The target is the protocatechuate 4,5-dioxygenase alpha chain from Pseudomonadota.

Target sequence: MRNWQQDIPTIQAYWIDRVLFDVHHKEGHLQRYNASPDAYLSAIPLSAEIKALIRDNAVGALYLAGANPYLLRAHCLGLHMPDAEFVASLRAVAGEARRG

Starting antibody Fv, numbered sequentially along each chain (residues without VH or VL below are the target's): VH: QVQLVQSGAEVKKPGASVKVSCKASGYTFTSYFMHWVRQAPGQGLEWIGYIFVAEGLTYYNQKFKNRVTMTRDTSTSTAYMELSRLRSEDTAVYYCARFNESSGLERLAFDIWGQGTTLTVSS VL: DIQMTQSPSSLSASVGDRVTITCKASQSVSDDGINFLNWYQQKPGKAPKLLIYAASNLESGVPSRFSGSGSGTDFTLTISPVQAEDFATYYCQQFNFYSATFGAGTKLELK

The predicted pose of the binder on its target:
Amino acid sequence: MRNWQQDIPTIQAYWIDRVLFDVHHKEGHLQRYNASPDAYLSAIPLSAEIKALIRDNAVGALYLAGANPYLLRAHCLGLHMPDAEFVASLRAVAGEARRG
Amino acid sequence: QVQLVQSGAEVKKPGASVKVSCKASGYTFTSYFMHWVRQAPGQGLEWIGYIFVAEGLTYYNQKFKNRVTMTRDTSTSTAYMELSRLRSEDTAVYYCARFNESSGLERLAFDIWGQGTTLTVSS
Amino acid sequence: DIQMTQSPSSLSASVGDRVTITCKASQSVSDDGINFLNWYQQKPGKAPKLLIYAASNLESGVPSRFSGSGSGTDFTLTISPVQAEDFATYYCQQFNFYSATFGAGTKLELK
């Protein structure tokens, strides 16, 4: 039996979740993101390492970095990632400690 | 027809545990988050947490996180909520509720509810 | 956690009346025009029923006499005209991806 620990989001987690939300809910953001993810992310206060995880849609690593599961799933659906791939990516990191 | 059918009423003593079941039918169980909500007699609704059914990932209201465990069995389309170290204050009706998430996060609401499971905790 | 304050806690109305129920959040539940605020109806002995999602969108099968409005921290459910079947308790609810919080409820009673 495994429970994911719920913590107050870190500054890193907050900005990951902000990007995942904004790309799919703010007018024109999905188009800008798809045109150039690097340009879109340039103004976001995240490390180059985390920005690379977002660009690569590294689901498991983003989850460990604190991405919210609702927002991560919505982002993957908006990018047309198959559900089976999304679930497999989360299972691959199952049991690792969550980062706050 | 979409529905959630919960297990029957429970009577427990303080310090015991209870496990409530919620069987889903009429939709793809693994495509949704399942939430649990309770309502003490004469009071309002209190959110307990959720489970992402496909993977089993959970998020709990901080009030309950040391006493609640949510699980599911995808082969029987059944979600479970277990509450341990029961107190008289845990006397309530417990609901499972499907959270309908569409692509693009346009409709984030509890659209289907179970009938409720009454838990009475008394010495 | 975001606290949701409903008012009034109860009110009496006659069939045909217009009633309003308010819900105030302790911090904004809106982001760039998107409102994370829902309304539910609950009758005694029954599970809650979704009425309105995203502050103002009527759930399928819900009569048009129900409407919702508001943004930010202040939201309103309006029932006009009240019908006999509308005597129930009404709850607002927010979901911010980390938690869900309900208001304490507003009981609408027959006068």

Every structure and binding outcome here is a prediction from a modeled interface, not a measurement.

## Mutant 1

VH F52 contacts R73, F86, V87 and L90; VH L57 meets W4, Y63 and P69; VH S103 grazes L77; and VL Y98 hydrogen-bonds to D17. What does VH F52H + VH L57I + VH S103D + VL Y98F do?

Predicted affinity falls. VH H52 only grazes F86, VH I57 meets Y63 and L90, and VH D103 has no stable partner. VL F98 gains W4, D7 and I8 but loses D17. Weaker hydrophobic packing at VH 52 and the missing hydroxyl may both contribute.

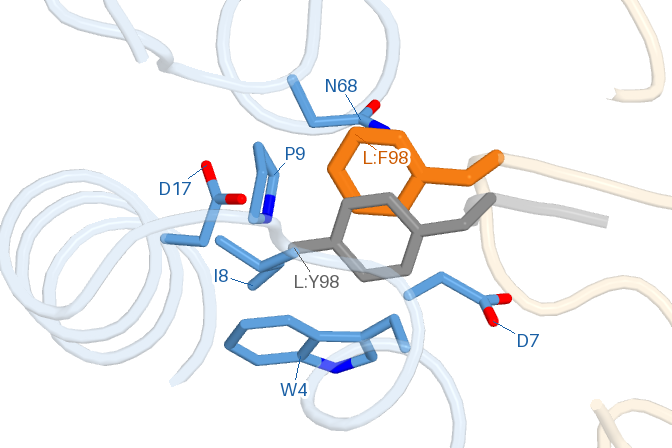
VL Y98F, old side chain gray and new orange, with target residues including W4, D7 and D17 in blue. The close-ups each come from a single predicted structure, whose polar contacts are dashed; the discussion ignores those that don't recur across predictions.

## Mutant 2

With VH L57 against W4, Y63 and P69, and VL I34 against H25, how does VH L57F + VL I34L fare?

It is far inferior by the score. No reliable pose emerges, so contacts cannot explain the drop.

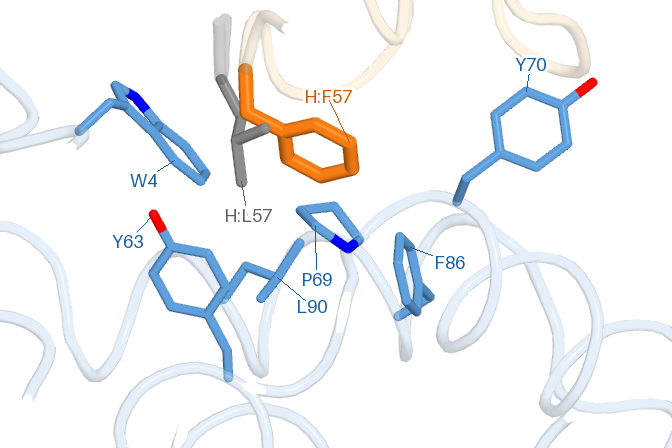
VH L57F with target W4, Y63, P69 and L90.

## Mutant 3

VH S31 bonds to R73 through its backbone, and VH Y59 touches Q6. VH L105 covers F21, H25 and A74, while VL F97 covers F21, Y70 and L71. What follows from VH S31D + VH Y59E + VH L105T + VL F97N?

The set is expected to hurt. The pose shifts, VH E59 loses Q6, VH T105 has only a backbone bond to H25, and VL N97 moves to N3 and W4. Lost hydrophobic cover is a plausible cause, as is repulsion between VH D31 and nearby D83.

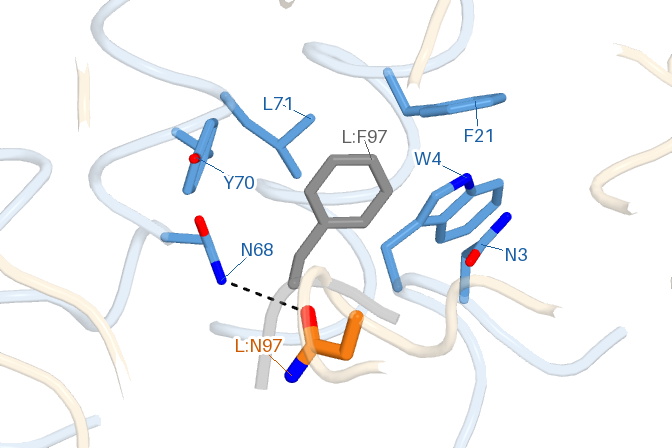
VL F97N with target N3, W4, F21, Y70 and L71.

## Mutant 4

VH L105 and VL F97 share F21, and the latter's backbone bonds to N68. What is the effect of VH L105M + VL F97S?

By the model, binding becomes much less likely. There is no dependable pose, though serine may be too small and polar to replace the ring.

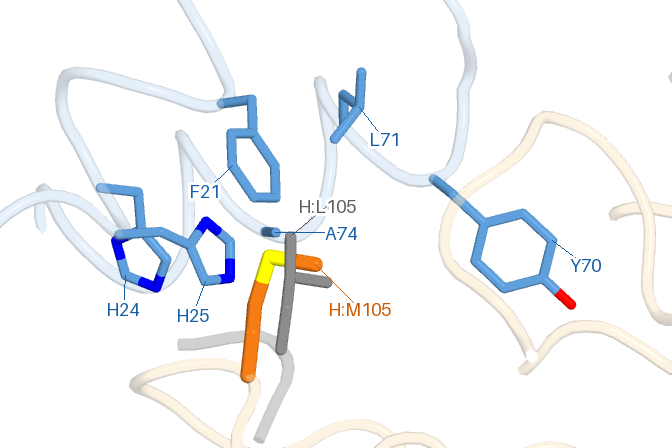
VH L105M with target F21, H25 and A74.

## Mutant 5

VH A54 touches V87 and bonds to R91; VH L57 meets W4, Y63 and P69; VH Y59 touches Q6; and VH R107 lacks a stable contact. How does VH A54G + VH L57I + VH Y59S + VH R107I compare?

Predicted affinity rises, and this becomes the parent sequence. VH I57 trades W4 for L90, VH G54 only grazes V87 and R91, and VH S59 and VH I107 make no lasting contact. Elsewhere, VH S31 gains a hydrogen bond to D83 and VH F33 reaches R73. The loops may settle better against the helices, but no single mutation can be credited.

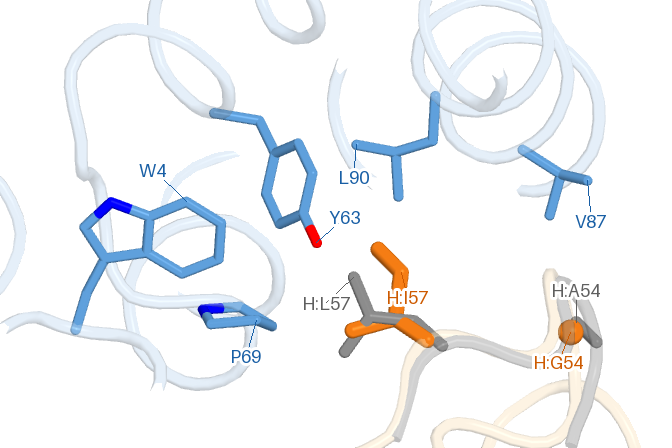
VH L57I + VH A54G with target Y63, P69, V87 and L90.

## Mutant 6

VH F33 spans P69, Y70 and R73, while VL Y98 touches D7 and N68 and bonds to D17. What does VH F33M + VL Y98N do?

It is predicted to destabilize the complex. VH M33 loses P69, and VL N98 bonds to N68 instead of D17. The flat aromatic rings probably cover these surfaces better.

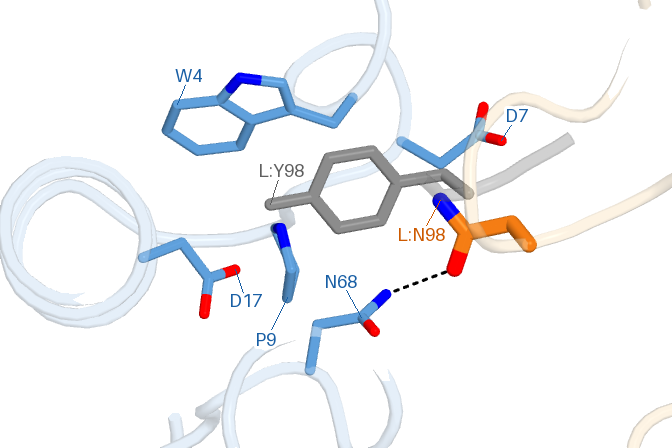
VL Y98N with target D7, D17 and N68.

## Mutant 7

VH I57 lies against Y63, P69 and L90, and VH F99 against Y70. Which way does VH I57N + VH F99I move the prediction?

Predicted affinity drops. In a shifted pose, VH I99 retains Y70, while VH N57 exchanges its packing for a hydrogen bond to Y63. That bond may not repay the lost nonpolar contact.

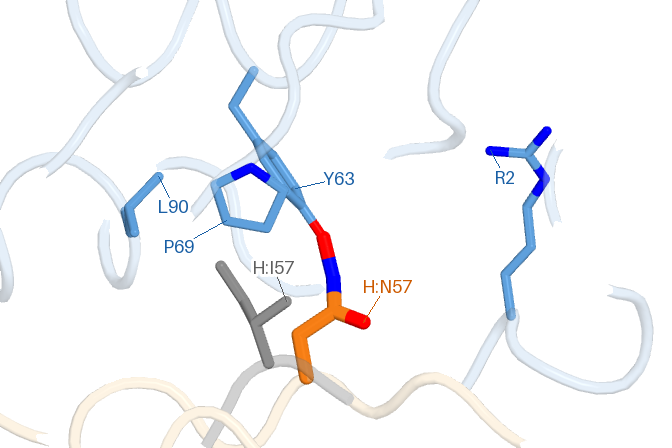
VH I57N with target Y63, P69 and L90.

## Mutant 8

VH F52 rests on R73 and F86, and VL Y98 engages D7, D17 and N68. What comes of VH F52I + VL Y98R?

The pair is expected to hurt badly. Arginine might seem suited to the nearby aspartates, but no trustworthy pose results, and the cause remains open.

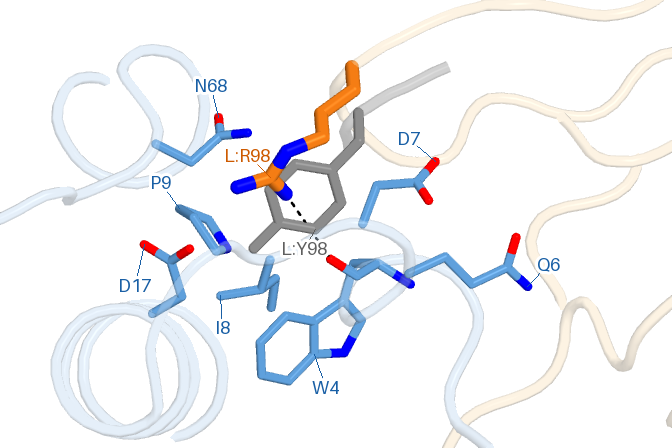
VL Y98R with target D7, D17 and N68.

## Mutant 9

VH L105 now touches A74, and VL F97 covers F21, Y70 and L71. How does VH L105T + VL F97I perform?

By the score, it is inferior. VH T105 just brushes H25, and VL I97 keeps L71 and the backbone bond to N68 but loses F21 and Y70. The smaller side chains likely leave this hydrophobic patch underfilled.

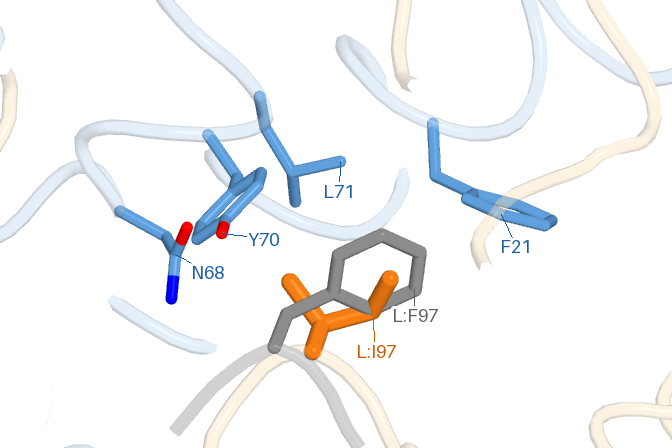
VL F97I with target F21, N68, Y70 and L71.

## Mutant 10

In CDR-H3, VH E101 touches Y70 and VH E106 has no stable partner. What does VH E101Q + VH E106V do?

It is predicted to stabilize the complex, and both mutations join the parent sequence. VH Q101 bonds to the Y70 backbone and contacts Y70, R73 and L77. VH V106 settles against F21 and H25, with a backbone bond to H25. Neutral side chains probably bury more easily here, since carboxylates are costly to strip of water.

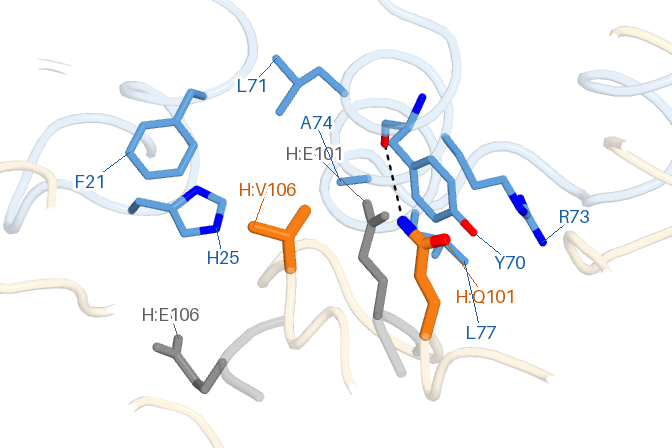
VH E101Q + VH E106V with target F21, H25, Y70, R73 and L77.

## Mutant 11

VH F33 and VH Y50 both contact Y70, VH I57 meets Y63 and L90, and VL Y98 now touches W4 and D7. What happens with VH F33Y + VH Y50Q + VH I57Y + VL Y98R?

Predicted affinity falls sharply. The antibody cannot be placed with confidence, so crowding or lost aromatic packing is only a guess.

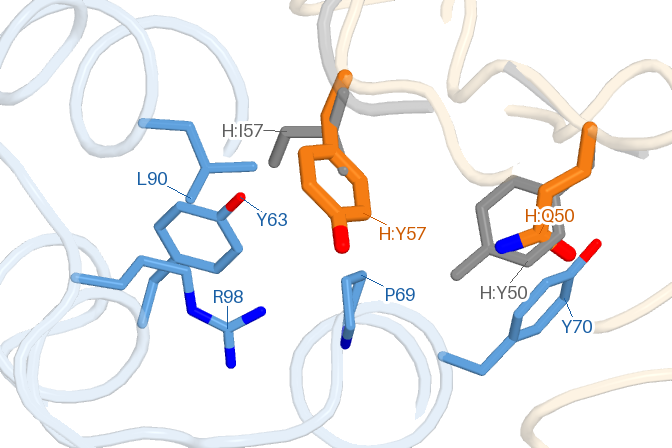
VH I57Y + VH Y50Q, overlaid on the parent's pose, with target Y63, P69, Y70 and L90.

## Mutant 12

VH S31 hydrogen-bonds to R73 and D83, while VL S30 grazes M1. How does VH S31D + VL S30Y fare?

This mutant is far less likely to bind, by the model. The pose shifts, and VL Y30 finds no steady partner. VH D31 keeps the backbone bond to R73 but confronts D83 with a like charge, suggesting repulsion as in mutant 3.

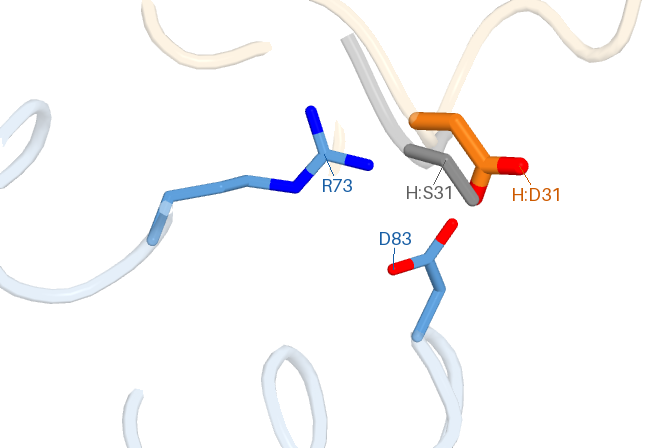
VH S31D with target R73 and D83.

## Mutant 13

VH L105 now rests on H25, and VL S28 makes no lasting contact. What is the effect of VH L105I + VL S28T?

The mutant is superior by the score and becomes the parent sequence. VH I105 still touches H25 and VL T28 remains unengaged, so the contacts do not explain the gain.

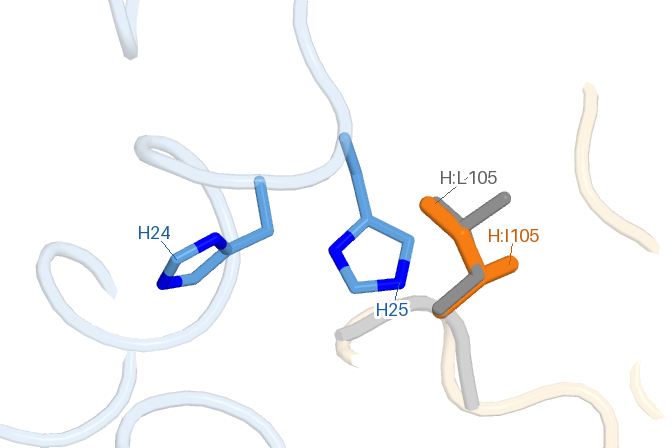
VH L105I with target H24 and H25.

## Mutant 14

VH S102 brushes L77, while VH V106 covers F21, H25 and L71. What follows from VH S102K + VH V106E?

The change is expected to hurt. VH K102 likewise only brushes L77, and VH E106 bonds to H25 but loses F21 and L71. Together with mutant 10, this suggests a nonpolar preference at VH 106.

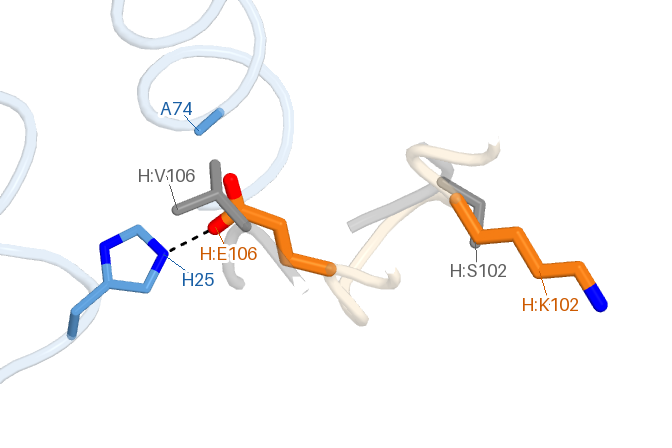
VH V106E + VH S102K with target H25 and A74, the parent overlaid on the new pose.

## Mutant 15

VH F33 spans P69, Y70 and R73, and VH F99 also meets Y70. How does VH F33I + VH F99V compare?

The model makes it less likely to bind. Both replacements touch Y70, but VH I33 loses P69 and R73, probably because it lacks the ring's breadth.

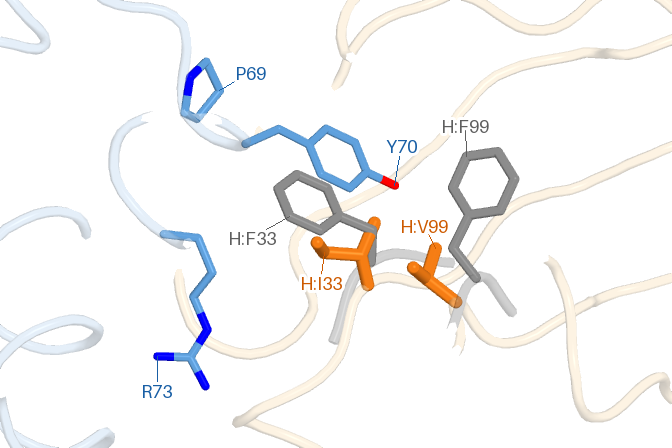
VH F33I + VH F99V with target P69, Y70 and R73.

## Mutant 16

VH H35 hydrogen-bonds to Y70, and VH Y50 lies against it. What does VH H35W + VH Y50V do?

It is predicted to destabilize the complex greatly. VH W35 keeps the bond, but VH V50 scarcely reaches Y70, the pose shifts, and VH V106 loses F21 and its bond to H25. Reshaping the Y70 pocket may misalign the neighboring contacts.

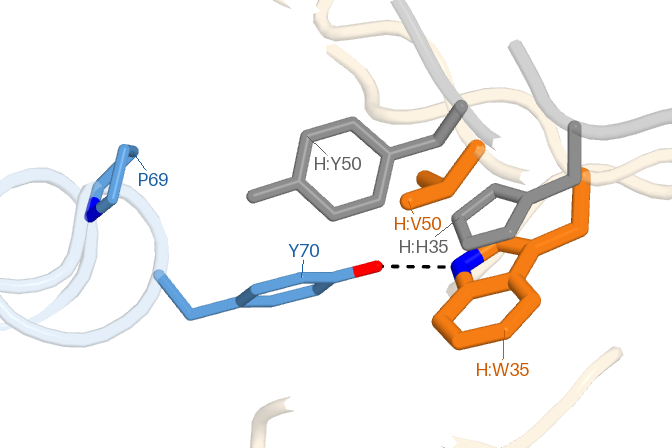
VH H35W + VH Y50V with target P69 and Y70.

## What the predictions favor

The best design is mutant 13, far superior to the start by the score and with a confidently modeled interface. It carries VH A54G + VH L57I + VH Y59S + VH E101Q + VH L105I + VH E106V + VH R107I + VL S28T.

Final sequence: VH: QVQLVQSGAEVKKPGASVKVSCKASGYTFTSYFMHWVRQAPGQGLEWIGYIFVGEGITSYNQKFKNRVTMTRDTSTSTAYMELSRLRSEDTAVYYCARFNQSSGIVILAFDIWGQGTTLTVSS VL: DIQMTQSPSSLSASVGDRVTITCKASQTVSDDGINFLNWYQQKPGKAPKLLIYAASNLESGVPSRFSGSGSGTDFTLTISPVQAEDFATYYCQQFNFYSATFGAGTKLELK

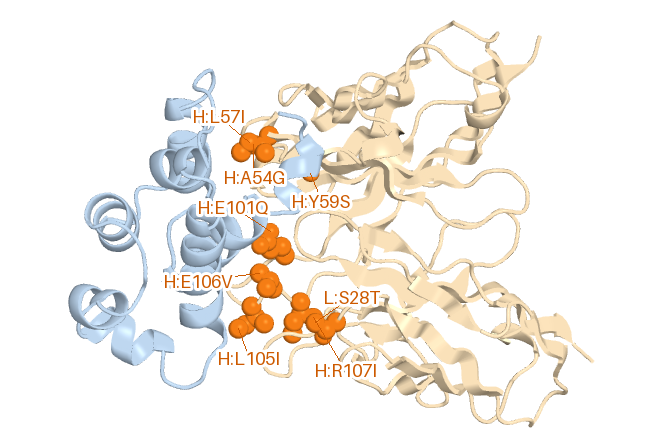
The final complex, with the target pale blue, the binder pale orange and side chains changed from the start as orange spheres.

Because the mutations come in groups, preferences at single positions are inferences. The predictions favor an aromatic pocket around Y70, formed by VH F33, VH Y50, VH F99 and VL F95, with hydrogen bonds from VH H35 and neutral VH Q101. On one side, aromatic VH F52 and branched VH I57 cover Y63, F86, V87 and L90. On the other, nonpolar VH I105, VH V106 and VL F97 cover F21, H25 and L71. At the rim, VH S31 offers D83 a small hydrogen-bonding partner, VL D31 and VL D32 form salt bridges with R18 and K26, and aromatic VL Y98 rests on D7.

The predictions disfavor acidic residues at VH 31 and VH 106, polar or aromatic replacements at VH 57, small polar residues at VH 105 and VL 97, and swapping the interface's aromatic rings for smaller side chains.